# Nanobody mutations against a heavy-metal-associated domain

The nanobody covered two helices and the neighbouring loops and strand of its target, a heavy-metal-associated domain-containing protein from Dialister. This surface combined small alanine and glycine residues with charged lysines and glutamates.

Target: MDYQRVSIKGMGCENCEKKIRAAFEALPGVKEVTASHETGVAEVFLEAGVPEKTEGMYEKALSGIEGYEVTGVEE

Starting nanobody: QLQLVESGGGLVQAGGSMRLSCAASGSISDSLFGWHRQAPGKQRELVAAIDDDILIYDDSVKGRFTISRDNTKNTVYLQMNSLKVEDTAVYYCARKLRIGGEVYKYWGQGTQVTVSS

Folding the sequences together gives this model.
Amino acid sequence: MDYQRVSIKGMGCENCEKKIRAAFEALPGVKEVTASHETGVAEVFLEAGVPEKTEGMYEKALSGIEGYEVTGVEE
Amino acid sequence: QLQLVESGGGLVQAGGSMRLSCAASGSISDSLFGWHRQAPGKQRELVAAIDDDILIYDDSVKGRFTISRDNTKNTVYLQMNSLKVEDTAVYYCARKLRIGGEVYKYWGQGTQVTVSS
Repeated sequence: MDYQRVSIKGMGCENCEKKIRAAFEALPGVKEVTASHETGVAEVFLEAGVPEKTEGMYEKALSGIEGYEVTGVEE
Repeated sequence: QLQLVESGGGLVQAGGSMRLSCAASGSISDSLFGWHRQAPGKQRELVAAIDDDILIYDDSVKGRFTISRDNTKNTVYLQMNSLKVEDTAVYYCARKLRIGGEVYKYWGQGTQVTVSS
């Protein structure tokens, strides 16, 4: 599977979606990100051969912006 | 072919300032840019990123570093203030660009920043 589903608390609007996409897309090995404030989930698509990222890695990425918490990662 | 050229690195004393530049060969208006750094024996890590009006900083550099861009010069900057020995690393510029539905990621060759105590 080439993407992970990241559940995020605090993503309440379209502007929040933009911030979360930017934070995750800036990470090494990330190809694309989709985010939905309606579901609270970001889908993170990884470049070929890149190992899946841990919940802690996503939480660290969100520490670069304020107001968001990772609540789960599904693979 | 698109290229990124980093410049501005060098030796600086702790507490000093330095500005890095990342020049792109084409328009930068639709791109996400990031500054990353890699110290010897460590993994490359994100330092700061800019996407439109969204600014992202690693906690270790908040309040000290500022990322910015000038679309007329196709250049992204990293202003580094209050430098610490721990900031010593090779700094890389990265660009993510979408063309024709495809996503491309480009890296520069890096510029050394050395902070002496």

All structures and binding outcomes here were predicted by computation, not measured. Numbering runs sequentially along each chain, without an antibody scheme. Every mutation was in the nanobody, and each mutant was built from and compared with the running best, initially the starting sequence.

## 1. Ile56Met

Ile56, in CDR2, lay against target Ala22, Ala23 and Gly64. With methionine there, predicted affinity decreased, and the mutation was dropped. The mutant had no reliable pose, so contacts could not explain the loss.

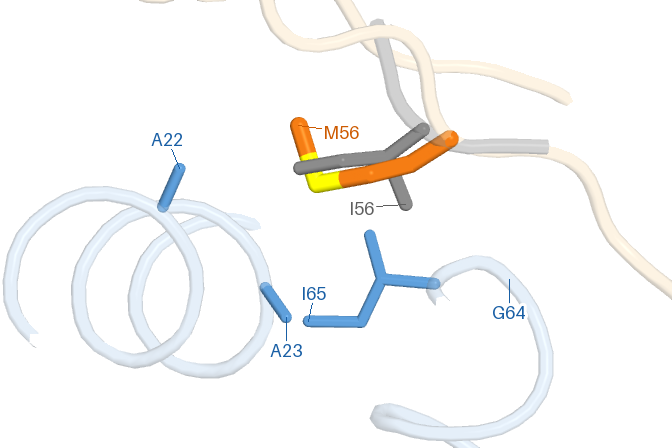
Ile56Met, with the old side chain gray, the new one orange, and target Ala22, Ala23, Gly64 and Ile65 blue. Here and below, any dashes link polar atoms that lie close in one sampled model; the text counts only contacts that most of the models share.

## 2. Ala49Val, Asp51Asn and Tyr57Arg

These CDR2 residues only grazed the target: Ala49 at Ala26, Asp51 at Ala22 and Tyr57 at Gly64. The mutant was far less likely to bind, by the model, and was discarded. Its placement was uncertain, and no single mutation could be blamed.

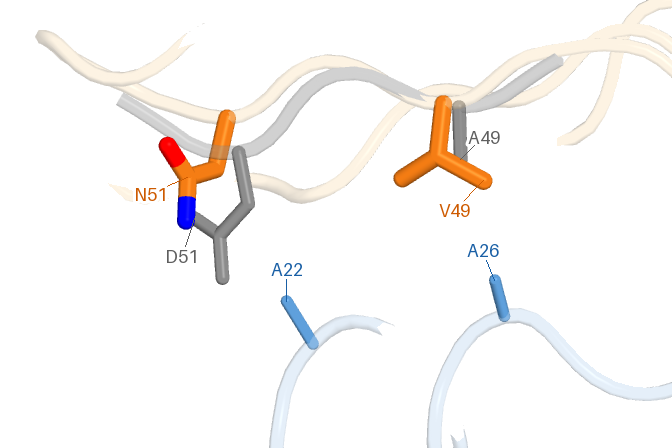
Asp51Asn and Ala49Val overlaid on the earlier pose, beside target Ala22 and Ala26.

## 3. Leu32Phe, Tyr57Glu and Val103Ile

Leu32 in CDR1 rested on target Ala22, Glu25 and Ala26. Tyr57 brushed target Gly64, and Val103 in CDR3 met target Glu32. The combination was predicted to be very harmful and was not kept. No dependable pose emerged. Phenylalanine may have crowded the helix, but its effect was not isolated.

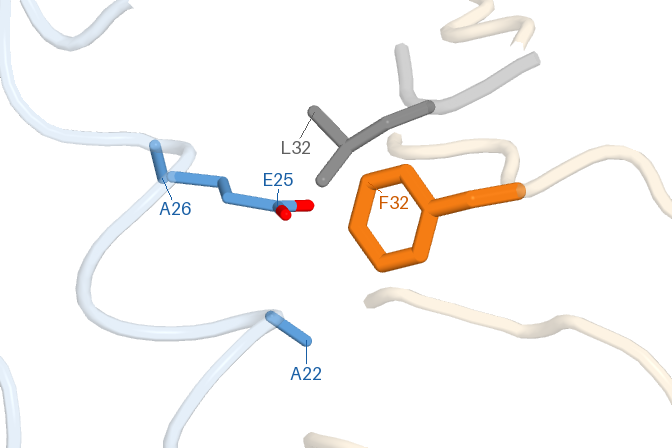
Leu32Phe beside target Ala22, Glu25 and Ala26.

## 4. Leu32Asn

Here Leu32, over target Ala22, Glu25 and Ala26, was mutated alone. Predicted affinity decreased sharply, leaving the running best unchanged. The mutant could not be placed with confidence. Asparagine is close to leucine in size but polar, which suggested that these alanines needed a nonpolar partner.

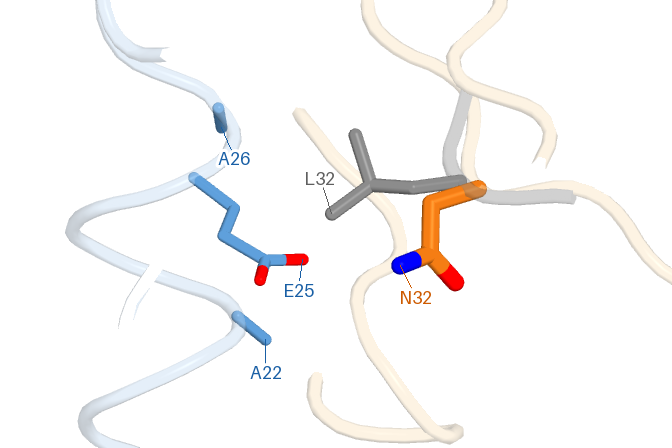
Leu32Asn overlaid on the earlier pose, with target Ala22, Glu25 and Ala26.

## 5. Asp58Tyr, Lys96Arg and Lys105Arg

Asp58 in CDR2 formed a salt bridge with target Lys60. In CDR3, Lys96 hydrogen-bonded to the backbone of target Glu25, Val30 and Lys31, while Lys105 skimmed target residues 27 to 30 and Glu47. Together the mutations were expected to enhance affinity, and this mutant became the running best.

Tyr58 covered target Ala61 and Gly64 and hydrogen-bonded to the Ala61 backbone. Arg96 kept the backbone bonds to target Val30 and Lys31 and formed a salt bridge with Glu25. Arg105 bonded to the target's Val30 backbone and paired with Glu47. Arginine's reach and multiple hydrogen-bond donors probably suited this region, although credit could not be divided.

Elsewhere, nanobody Tyr57 gained a backbone bond with target Gly64, and nanobody Arg98 reached target Lys31 and Glu32. Framework residues His36, Leu46 and Asp59 lost contacts.

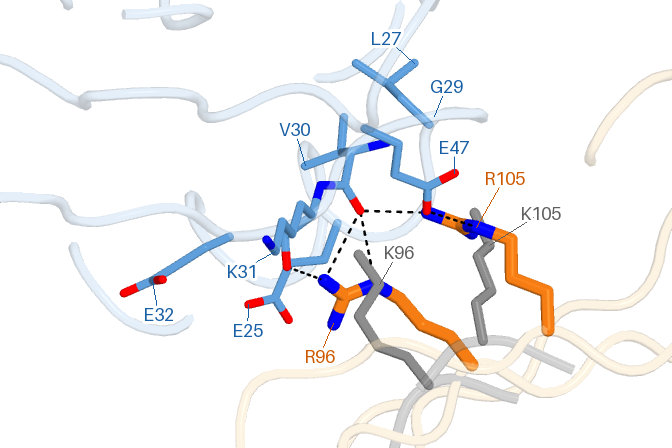
Lys96Arg and Lys105Arg near target Glu25, Val30, Lys31 and Glu47.

## 6. Tyr58Glu and Arg105Leu

Tyr58 lay on target Ala61 and Gly64, and Arg105 engaged target Val30 and Glu47. Replacing both was expected to reduce affinity greatly, so both stayed. There was no trustworthy pose, but losing the ring and the charge pairing could each have mattered.

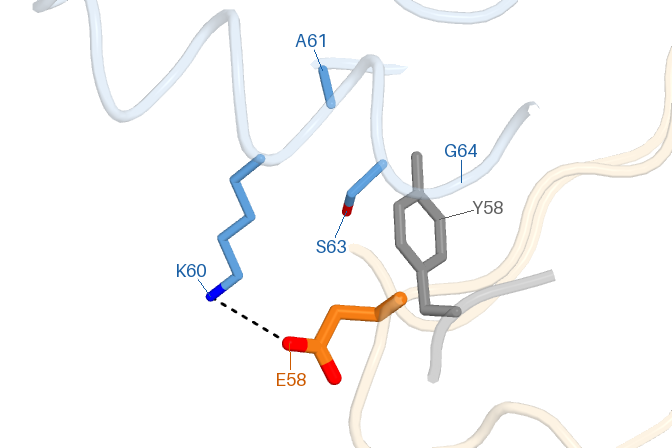
Tyr58Glu with target Lys60, Ala61, Ser63 and Gly64.

## 7. Ile56Val and Ile99Val

Ile56 touched target Ala22, Ala23 and Gly64, whereas Ile99 in CDR3 had no consistent partner. Shortening both was predicted to be very harmful, and neither mutation was retained. Val56 no longer reached target Gly64. Nanobody Tyr58 also lost that contact and its bond to target Ala61, although framework Leu46 regained target Ala26. Looser CDR2 packing was a plausible cause.

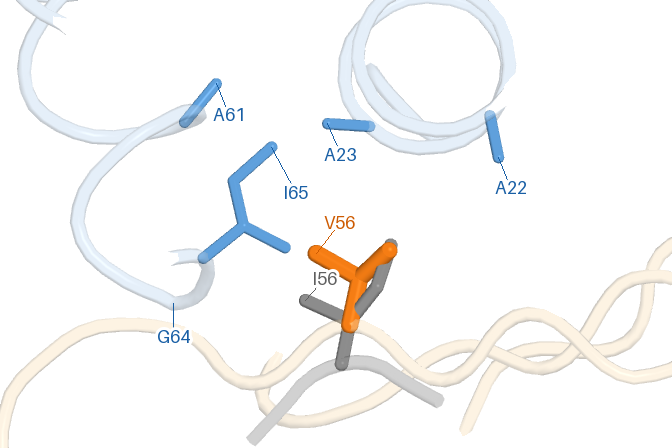
Ile56Val among target Ala22, Ala23, Ala61 and Gly64.

## 8. Asp51Lys

Asp51 now sat against target Ala22, close to the like charge of target Glu25. Predicted affinity increased with lysine, which was carried forward. Lys51 kept the alanine contact and formed a salt bridge with that glutamate. This lone mutation probably helped by turning repulsion into attraction.

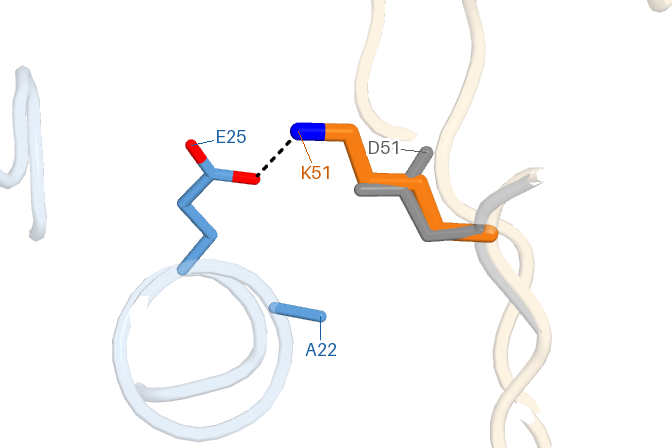
Asp51Lys beside target Ala22 and Glu25.

## 9. Ile56Met and Tyr57Ile

Ile56 contacted target Ala22, Ala23, Gly64 and Ile65, and Tyr57 bonded backbone to backbone with target Gly64. By the model, the double mutant was more likely to bind, and it became the running best.

Met56 kept all but the Ile65 contact, Ile57 preserved the backbone bond, and nanobody Tyr58 lost its hydrogen bond to target Ala61. These contacts did not explain the gain. Since Ile56Met alone had been unfavorable at the start, either its effect depended on its surroundings or Tyr57Ile outweighed it.

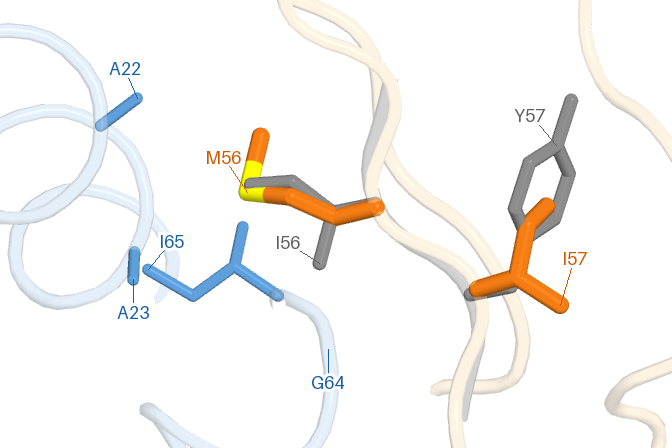
Ile56Met and Tyr57Ile with target Ala22, Ala23, Gly64 and Ile65.

## 10. Lys51Ile and Met56Ser

Lys51 paired with target Glu25, and Met56 spanned target Ala22, Ala23 and Gly64. Predicted affinity decreased steeply, and the mutant was rejected. Its pose was unresolved. Isoleucine cannot form a salt bridge and serine offers little nonpolar surface, so both may have contributed.

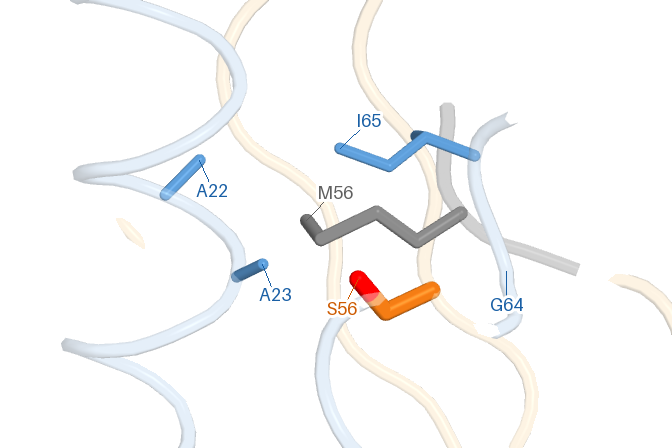
Met56Ser near target Ala22, Ala23, Gly64 and Ile65.

## 11. Met56Val, Tyr58Asp and Ile99Val

Met56 lay on target Ala22, Ala23 and Gly64, and Tyr58 on target Ala61 and Gly64. Ile99 made no lasting contact. This set was predicted to be strongly harmful and was dropped. Val56 traded target Ala22 for Ile65, Asp58 paired with target Lys60, and framework Lys62 reached target Glu66. The new contacts apparently could not make up for smaller side chains over the helices.

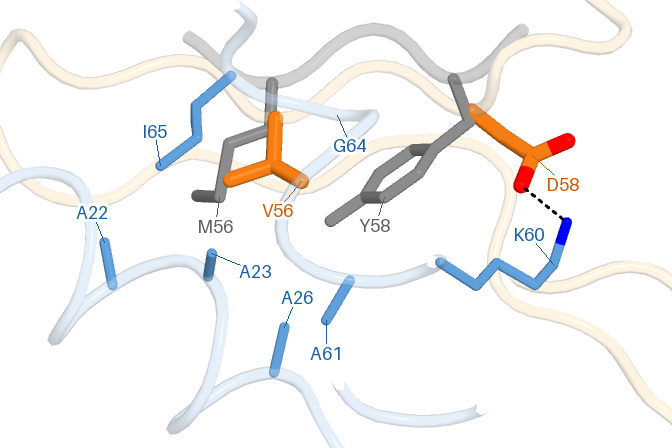
Met56Val and Tyr58Asp with target Ala22, Ala23, Lys60, Ala61 and Gly64.

## 12. Leu55Arg and Tyr58Glu

Leu55 in CDR2 lightly touched target Gly64 and Ile65, while Tyr58 covered target Ala61 and Gly64. The model made this mutant much less likely to bind, and the running best stood. Arg55 remained peripheral, and Glu58 formed a salt bridge with target Lys60. An exposed charge pair seemed a poor substitute for ring packing, though Arg55 may also have carried a cost.

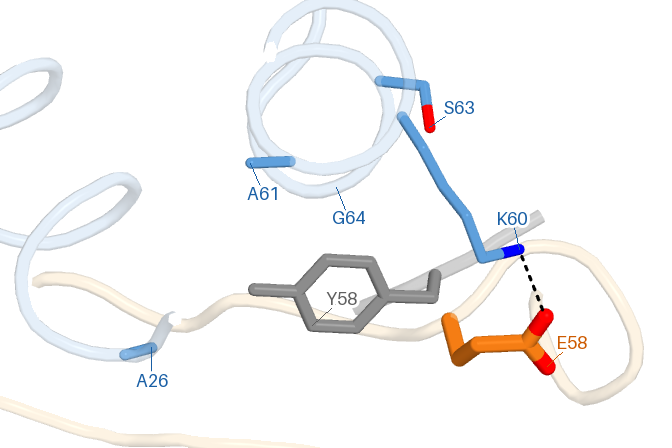
Tyr58Glu beside target Lys60, Ala61 and Gly64.

## 13. Lys51Arg, Ile57His and Arg105Lys

Lys51 paired with target Glu25, Ile57 bonded to target Gly64, and Arg105 held target Val30 and Glu47. The mutations were expected to reduce affinity and were not adopted. Arg51 and His57 preserved their predecessors' contacts, but Lys105 had no stable partner. This pointed tentatively to position 105, where positive charge alone seemed insufficient.

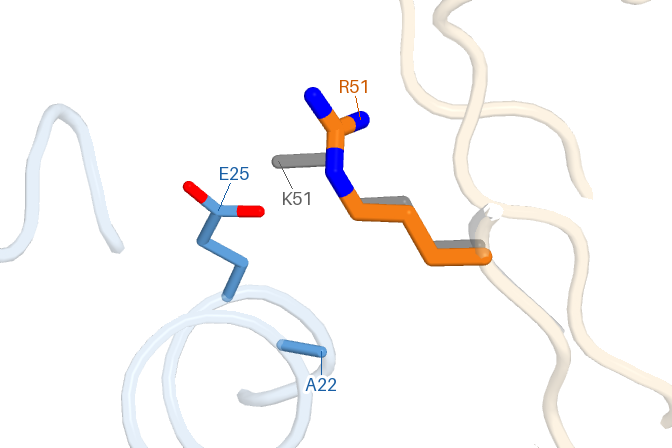
Lys51Arg beside target Ala22 and Glu25.

## 14. Val103Arg

Val103 now rested against target Lys31. With arginine, predicted affinity decreased greatly, so valine stayed. Arg103 kept that packing, bonded to the same residue's backbone and formed a salt bridge with target Glu32, while nanobody Arg98 lost its packing on Glu32. The arginines may have competed, but the contacts did not clearly account for so large a loss.

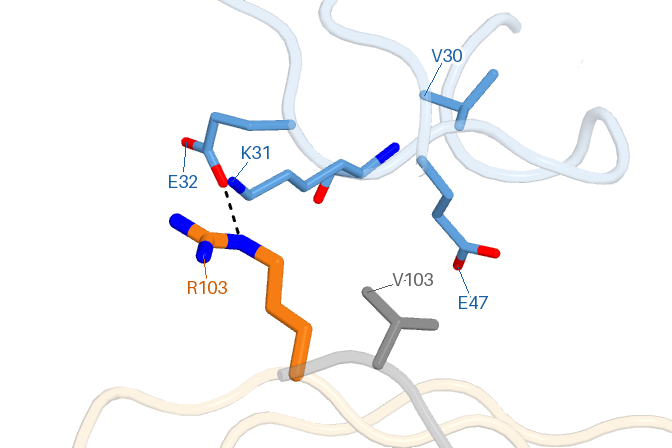
Val103Arg with target Val30, Lys31, Glu32 and Glu47.

## 15. Lys51Phe, Arg96Tyr and Arg105Phe

Lys51 paired with target Glu25, Arg96 bonded to the target backbone at Val30 and Lys31, and Arg105 engaged target Val30 and Glu47. The aromatic replacements were predicted to be very harmful and were discarded. No convincing pose was found. Removing positive charges and hydrogen-bond donors probably left this acidic region poorly matched.

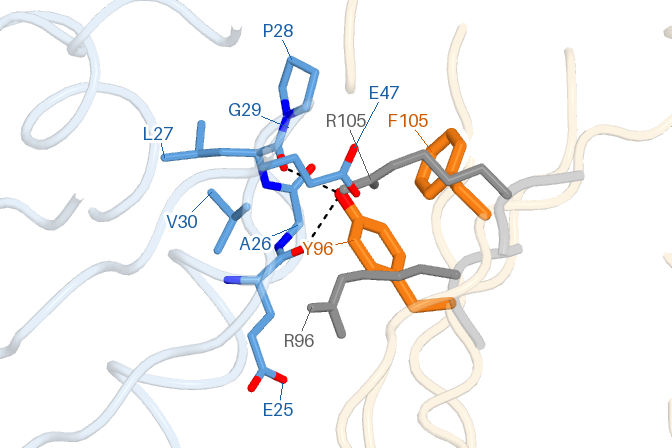
Arg96Tyr and Arg105Phe near target Glu25, Val30 and Glu47.

## 16. Tyr58Ser

Tyr58, lying over target Ala61 and Gly64, was mutated alone. Serine was expected to reduce affinity, and tyrosine was retained. Ser58 made no persistent contact, and nanobody Met56 shifted from target Gly64 to Ile65. The result suggested that the ring's packing was useful in itself.

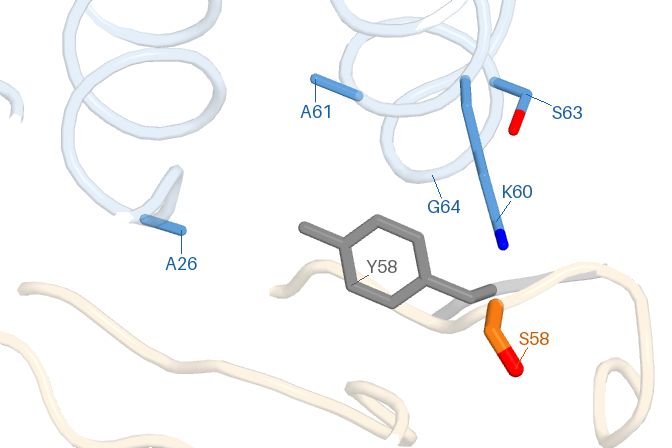
Tyr58Ser beside target Lys60, Ala61, Ser63 and Gly64.

## The overall best and the target's preferences

Mutant 9 was the overall best, with predicted affinity far above that of the start. It carried Asp51Lys, Ile56Met, Tyr57Ile, Asp58Tyr, Lys96Arg and Lys105Arg.

Final nanobody: QLQLVESGGGLVQAGGSMRLSCAASGSISDSLFGWHRQAPGKQRELVAAIKDDILMIYDSVKGRFTISRDNTKNTVYLQMNSLKVEDTAVYYCARRLRIGGEVYRYWGQGTQVTVSS

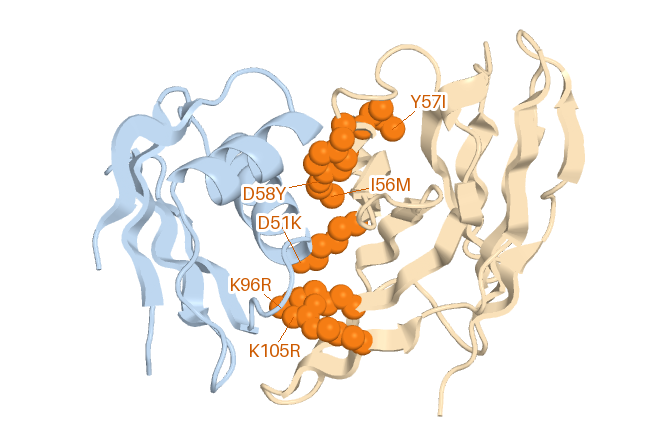
The final complex, with the target pale blue, the nanobody pale orange and side chains differing from the start as orange spheres.

Over the target's helices, the predictions favored substantial nonpolar or aromatic side chains. Nanobody Leu32 covered target Ala22 and Ala26, Met56 spanned target Ala22, Ala23 and Gly64, and Tyr58 lay on target Ala61 and Gly64. Methionine was favored only in a later background, together with Ile57, which contacted the target through its backbone. Nanobody Ile54 and Lys62 also made contacts but were never varied.

Around the target's glutamates, the favored design placed positive residues: Lys51 and Arg96 at target Glu25, Arg98 at target Glu32, and Arg105 at target Glu47. Arg96 and Arg105 also bonded to exposed target backbone. Of these, only Lys51 was supported by a single mutation.

On the nanobody, the predictions argued against asparagine at 32, aspartate at 51, serine at 58 and arginine at 103. Combined mutations also cast doubt on short side chains at 56, acids at 58 and any tested replacement of Arg105. An added salt bridge was favored where it relieved repulsion, but not where it came at the expense of existing packing.